# Mutations in an antibody Fv designed against a bacterial plasmid stabilization protein

Target, plasmid stabilization protein: MKKVIFLPQAEQEMNQAAIFYDKHRQGLGREFLSMIKKGTDAISINPISYPIQRNGIRRILVGRFPYGIMYCDEEEQIVVIAVMHLHRAPDYWIHRVSEQASEYR

Starting Fv, numbered sequentially along each chain: VH: EVQLVESGGGLVQPGGSLRLSCAASEFTIDDYMMSWVRQAPGKGLEWVSVIDPADEISYADSVKGRFTISRDNSKNTLYLQMNSLRAEDTGVYYCARQERMGLDYWGQGTLVTVSS VL: DIQMTQSPSSLSASVGDRVTITCQASQDIISNLNWYQQKPGKAPKLLIFDAGRLATGVPSRFSASGSGTDFTFTISSLQPEDIATYYCHQTVSLPYTFGQGTRLEIK

All structures and effects described here are computed predictions, plausible but untested by experiment.

## Trial 1: VL Y96R

VL Y96R, in CDR-L3, is predicted to weaken binding relative to the starting design, which remains the baseline. VL Tyr96 lies against target His87 and hydrogen-bonds to it. The mutant cannot be placed reliably, perhaps because a flexible cation replaces the aromatic ring poorly.

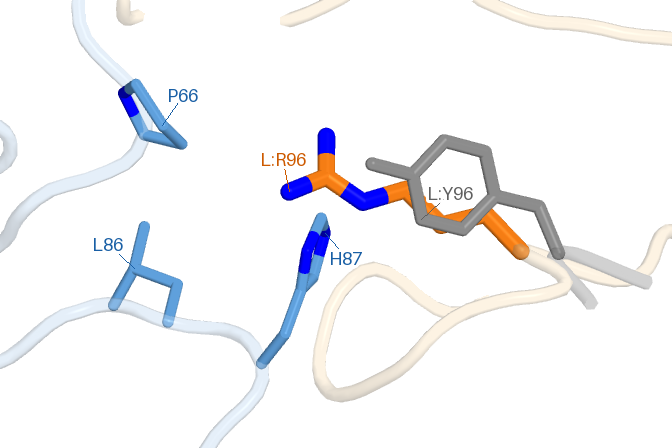
VL Y96R overlaid on the baseline pose near target Pro66, Leu86 and His87, with the old side chain gray, the new one orange and target residues blue. Throughout, dashed lines are the polar contacts of just the one model drawn; the text goes by what most predictions agree on, which may be fewer bonds.

## Trial 2: VH P53S

The calculation strongly disfavors VH P53S, in CDR-H2. VH Pro53 touches target Leu28, and its backbone hydrogen-bonds to target His24. Serine leaves the binding mode uncertain, suggesting that this site needs nonpolar bulk.

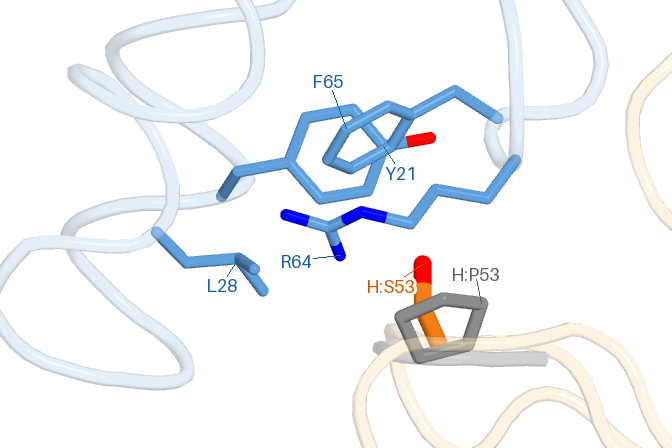
VH P53S overlaid on the baseline pose near target Tyr21, Leu28, Arg64 and Phe65.

## Trial 3: VH D55Q

VH D55Q leaves predicted binding about the same and is not adopted. In CDR-H2, VH Asp55 touches and hydrogen-bonds to target His24, whereas glutamine makes no lasting contact. That interaction therefore seems dispensable.

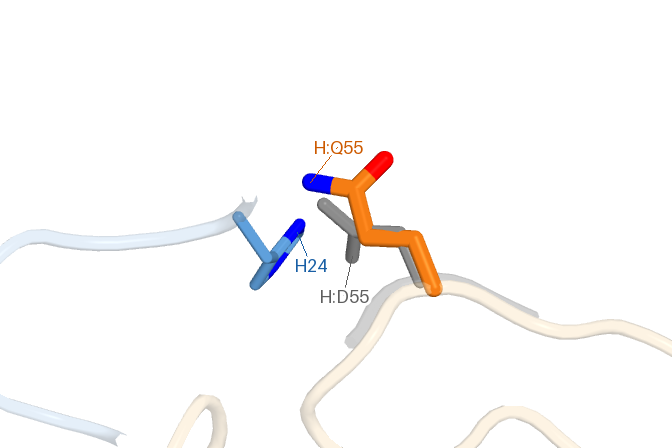
VH D55Q beside target His24.

## Trial 4: VH D30E, VL V92L and VL L94F

Together, VH D30E, VL V92L and VL L94F come out far ahead in the prediction and become the baseline. In CDR-H1, Glu30 keeps the salt bridge to target Arg25 and rests against that residue, though the backbone hydrogen bond disappears. In CDR-L3, Leu92 trades valine's contact with target Pro90 for a graze of Leu86 and His87, while Phe94 replaces leucine against His87.

Elsewhere, VL Asp50 reaches target Pro51, while VH Ala54, Glu56 and Met101 lose interactions with target His24, Phe20 and Pro66, respectively. An aromatic ring may suit His87, but no single mutation can be credited.

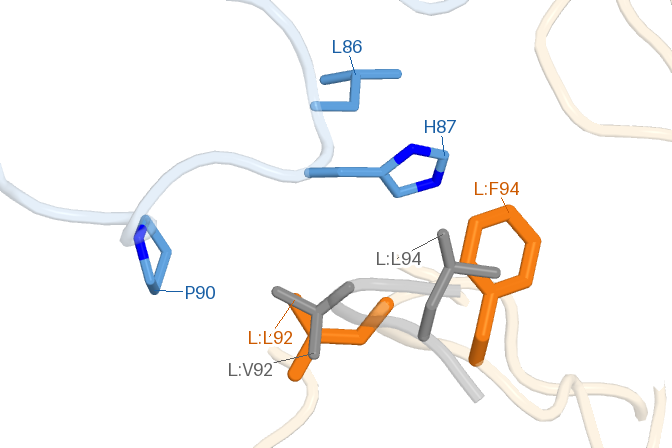
VL V92L and L94F with target Leu86, His87 and Pro90.

## Trial 5: VL S31R

With VL S31R, the Fv is a much poorer predicted binder. Ser31 of CDR-L1 touches target Pro51 and hydrogen-bonds to target Gln53 and Arg59. Arginine yields no dependable pose, probably because it crowds the site and brings positive charge near Arg59.

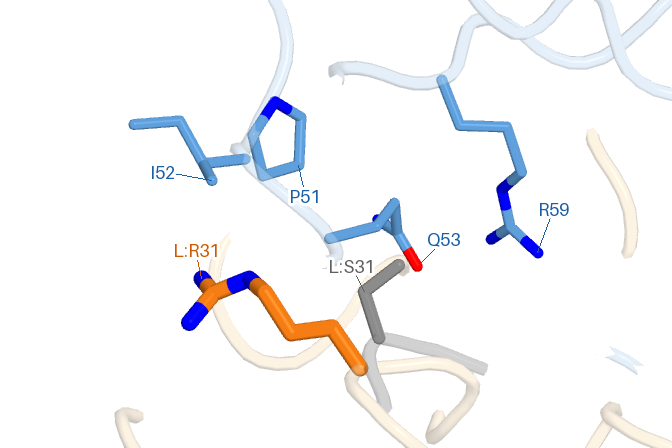
VL S31R with target Pro51, Ile52, Gln53 and Arg59.

## Trial 6: VH D31V, VL S31L and VL Y96A

The combination of VH D31V, VL S31L and VL Y96A is predicted to weaken binding. In CDR-H1, Val31 still touches target Arg64 and keeps the backbone hydrogen bond to it. It sheds aspartate's like-charge approach to target Glu31, but also the salt bridge to target Arg25.

VL Leu31 touches target Pro51 and Gln53 without serine's hydrogen bonds, VL Ala96 gives up the bond to target His87, and VL Asp50 loses contact with target Pro51 and Leu61. The lost polar interactions plausibly share the blame.

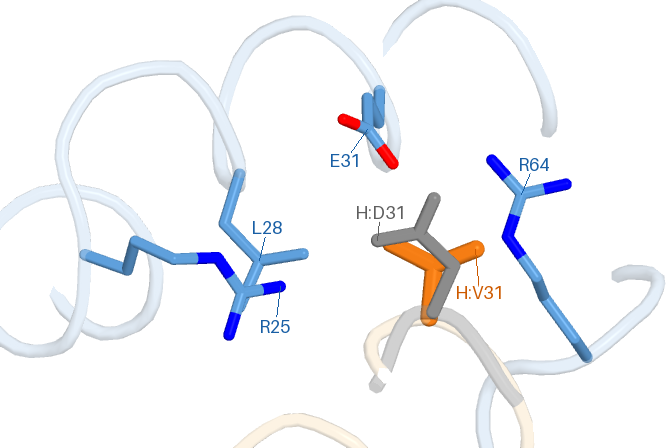
VH D31V with target Arg25, Leu28, Glu31 and Arg64.

## Trial 7: VH R100I

VH R100I falls far behind in the prediction. Arg100 of CDR-H3 lies against target Leu61 and Gly63, with a backbone-to-backbone hydrogen bond to Gly63. The isoleucine variant has no well-defined pose, so a branched, nonpolar side chain may disturb this close approach.

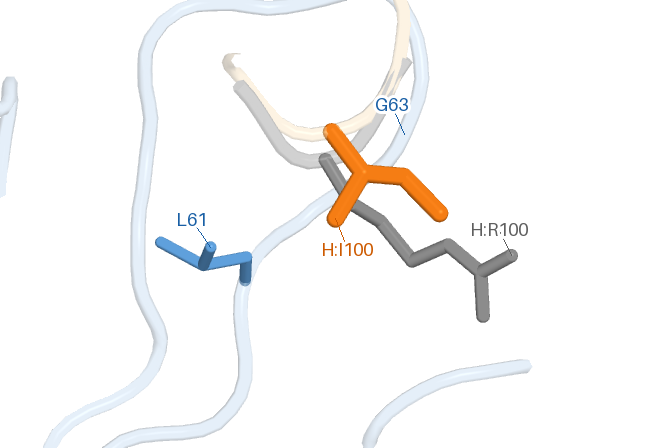
VH R100I with target Leu61 and Gly63.

## Trial 8: VL I30V

VL I30V is predicted to weaken binding greatly. Ile30 of CDR-L1 nestles against target Gln53 and Pro90. Valine is only one carbon smaller, yet the pose becomes uncertain, hinting at a need for isoleucine's full reach.

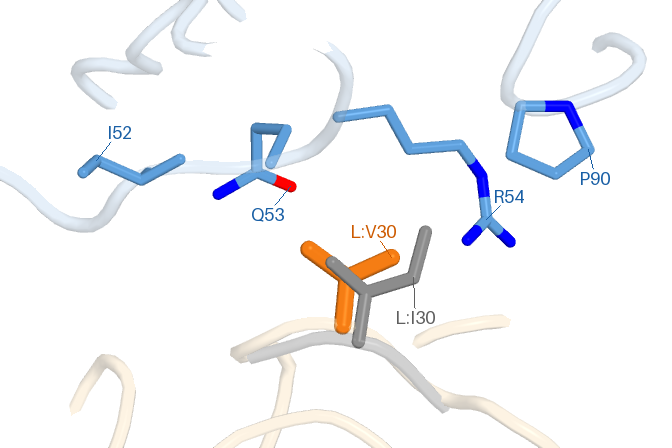
VL I30V overlaid on the baseline pose near target Ile52, Gln53, Arg54 and Pro90.

## Trial 9: VL R53P

VL R53P is heavily disfavored by the calculation. Arg53 of CDR-L2 hydrogen-bonds to target Ser49, including its backbone, and leans on target Tyr50. Proline maintains none of these contacts and may also distort the loop.

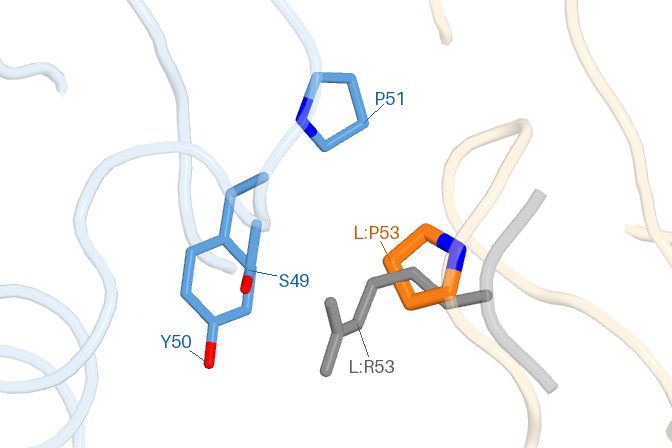
VL R53P with target Ser49, Tyr50 and Pro51.

## Trial 10: VL D50R

Reversing a CDR-L2 charge with VL D50R gives a far poorer predicted binder. VL Asp50 forms a salt bridge with target Arg59 and touches target Pro51 and Leu61. Arginine would turn that attraction into repulsion, a likely reason the mutant cannot be positioned with confidence.

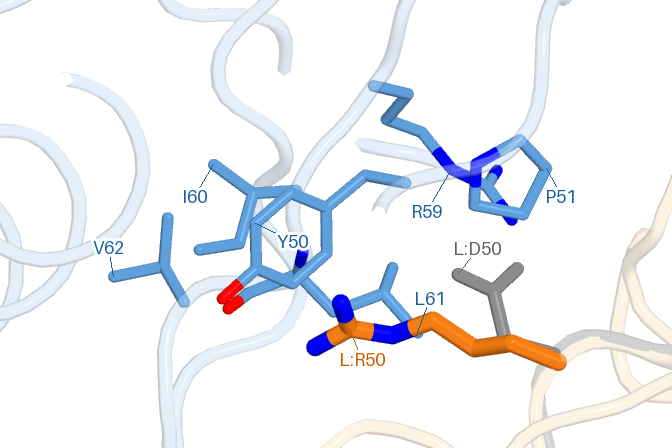
VL D50R overlaid on the baseline pose near target Tyr50, Pro51 and Arg59 through Val62.

## Trial 11: VH T28K

VH T28K is predicted to strengthen binding and joins the baseline. Neither threonine nor lysine at this CDR-H1 position touches the target consistently, so the contacts do not explain the gain.

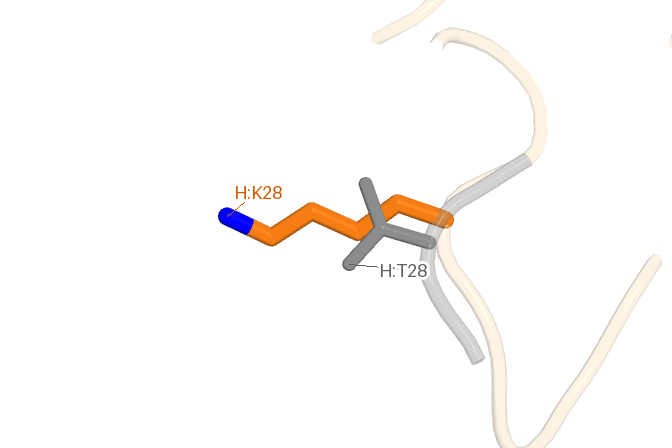
VH T28K, with no target residue close enough to be drawn.

## Trial 12: VH R100N

The calculation favors VH R100N, which is carried forward. Asparagine lies less closely against target Gly63 than arginine does, but keeps the contact with target Leu61 and the backbone pairing with Gly63. It also adds a side-chain hydrogen bond to the Gly63 backbone, which isoleucine cannot offer and which may explain the gain.

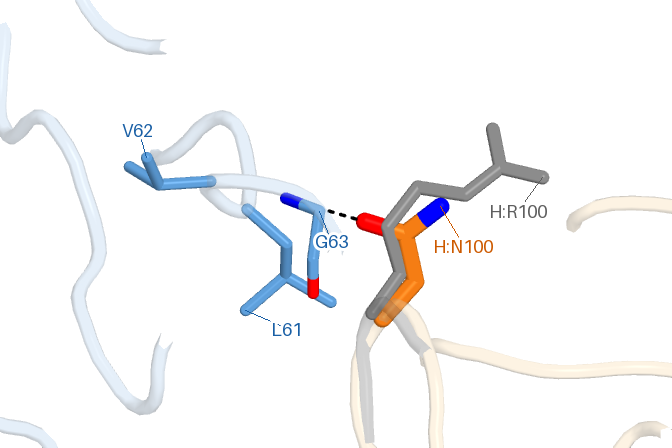
VH R100N with target Leu61, Val62 and Gly63.

## Trial 13: VH Y32T, VH N100L and VL T91I

Combining VH Y32T, VH N100L and VL T91I puts the design far behind in the prediction, and its pose is unresolved. Threonine removes the CDR-H1 ring that lies against target Arg64, and leucine cannot reproduce asparagine's side-chain bond to target Gly63. VL Thr91, in CDR-L3, has no persistent target contact to lose. The result echoes VH R100I, but does not isolate a cause.

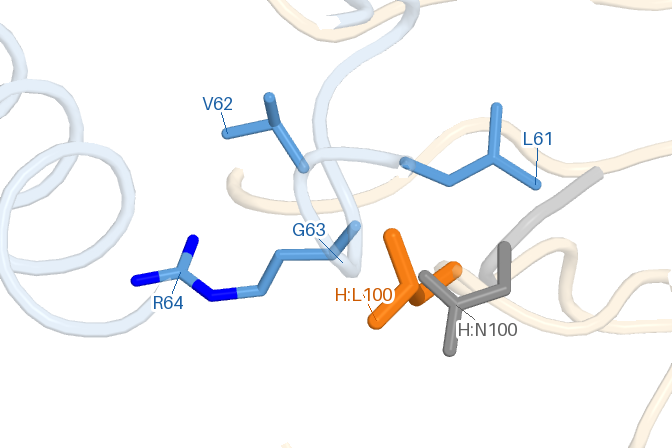
VH N100L overlaid on the baseline pose near target Leu61 through Arg64.

## Trial 14: VH D31T

VH D31T makes a much poorer predicted binder. In this baseline, VH Asp31 forms salt bridges with target Arg25 and Arg64, and also touches Arg64 and bonds to it through the backbone. With threonine the Fv adopts a different pose, placing this residue against target Pro51. The acid probably helps, although the valine in trial 6 stays at Arg64 without it, so charge alone does not explain the shift.

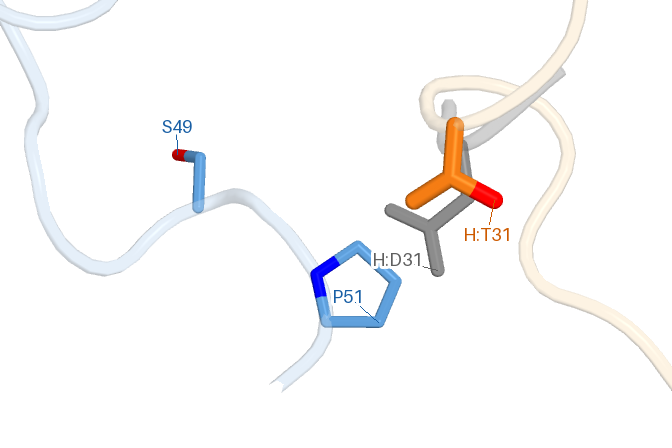
VH D31T near target Ser49 and Pro51, with the baseline Fv overlaid on the new pose.

## Trial 15: VH P53I, VL S31T and VL G52T

The set of VH P53I, VL S31T and VL G52T comes out ahead in the prediction and becomes the baseline. VH Ile53 preserves the backbone hydrogen bond to target His24 and, unlike proline in the previous baseline, fits against target Leu28, Arg64 and Phe65. VL Thr31 retains serine's contact with target Pro51 and its hydrogen bonds to Gln53 and Arg59.

In CDR-L2, Thr52 brushes target Pro51, which glycine does not reach, and VH Met101 regains target Pro66. Better nonpolar filling at VH 53 would fit the serine result, but its contribution is not isolated.

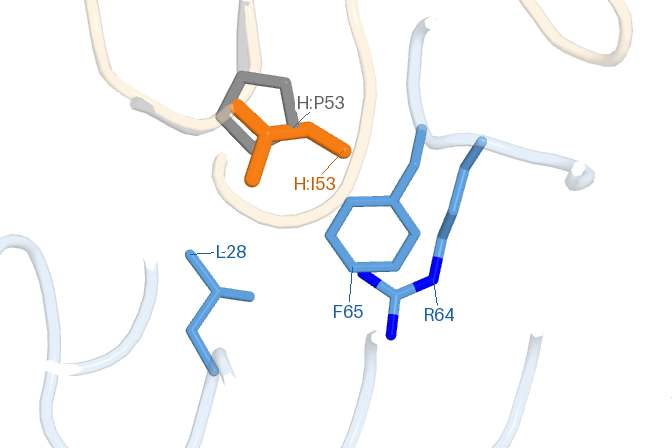
VH P53I with target Leu28, Arg64 and Phe65.

## Trial 16: VH N100R, VL R53Y and VL Y96H

Made together, VH N100R, VL R53Y and VL Y96H are predicted to weaken binding sharply, and the baseline stands. VH Arg100 again rests on target Gly63 but forfeits asparagine's extra hydrogen bond. VL Tyr53 keeps arginine's contact with target Pro51 and bonds to the Ser49 backbone, but loses Tyr50. VL His96 only skims target His87, without tyrosine's hydrogen bond.

VH Glu99 gains contact with target Arg64, while VH Met101 loses target Pro66 and VL Thr31 and Asp50 lose target Pro51. The reversion undoes a gain from trial 12, though all three mutations may contribute.

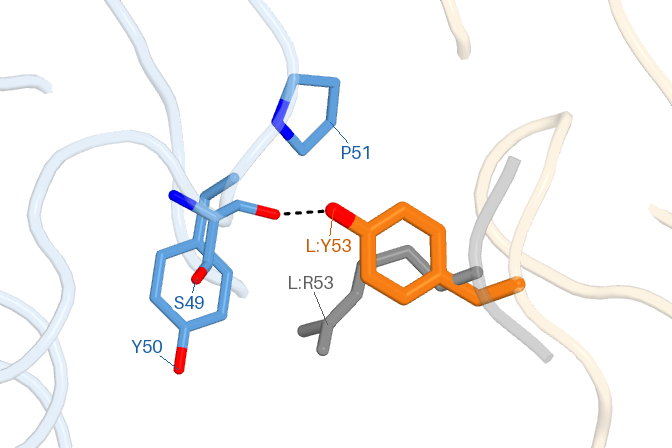
VL R53Y with target Ser49, Tyr50 and Pro51.

## Final design

The trial 15 design is the best overall, with a confidently modelled interface and far stronger predicted binding than the start. It carries VH T28K, D30E, P53I and R100N, and VL S31T, G52T, V92L and L94F.

Final Fv: VH: EVQLVESGGGLVQPGGSLRLSCAASEFKIEDYMMSWVRQAPGKGLEWVSVIDIADEISYADSVKGRFTISRDNSKNTLYLQMNSLRAEDTGVYYCARQENMGLDYWGQGTLVTVSS VL: DIQMTQSPSSLSASVGDRVTITCQASQDIITNLNWYQQKPGKAPKLLIFDATRLATGVPSRFSASGSGTDFTFTISSLQPEDIATYYCHQTLSFPYTFGQGTRLEIK

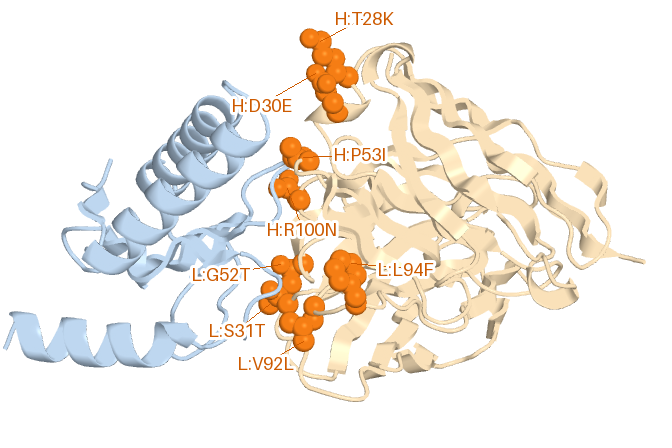
The final complex, with the target pale blue, the Fv pale orange and side chains that differ from the start as orange spheres.

## What the target wants from a binder

The predictions favor acids facing the target's arginines: VH Glu30 and Asp31 at Arg25, VH Asp31 also at Arg64, and VL Asp50 at Arg59. They also favor compact polar partners, with asparagine at VH 100 for the target Gly63 backbone, and serine or threonine at VL 31 for target Gln53 and Arg59.

Around these, the favored design places isoleucine at VH 53 against target Leu28 and Phe65, and at VL 30 against target Gln53 and Pro90. VL Phe94 and Tyr96 meet target His87, and VL Arg53 lies along target Tyr50 and Pro51. Support for VH Ile53 and VL Phe94 comes only from combined mutations, and VH Lys28 is favored for reasons the contacts do not reveal.

The calculation disfavors arginine at VL 31, 50 or 96, threonine at VH 31, serine at VH 53, branched nonpolar residues at VH 100, valine at VL 30 and proline at VL 53.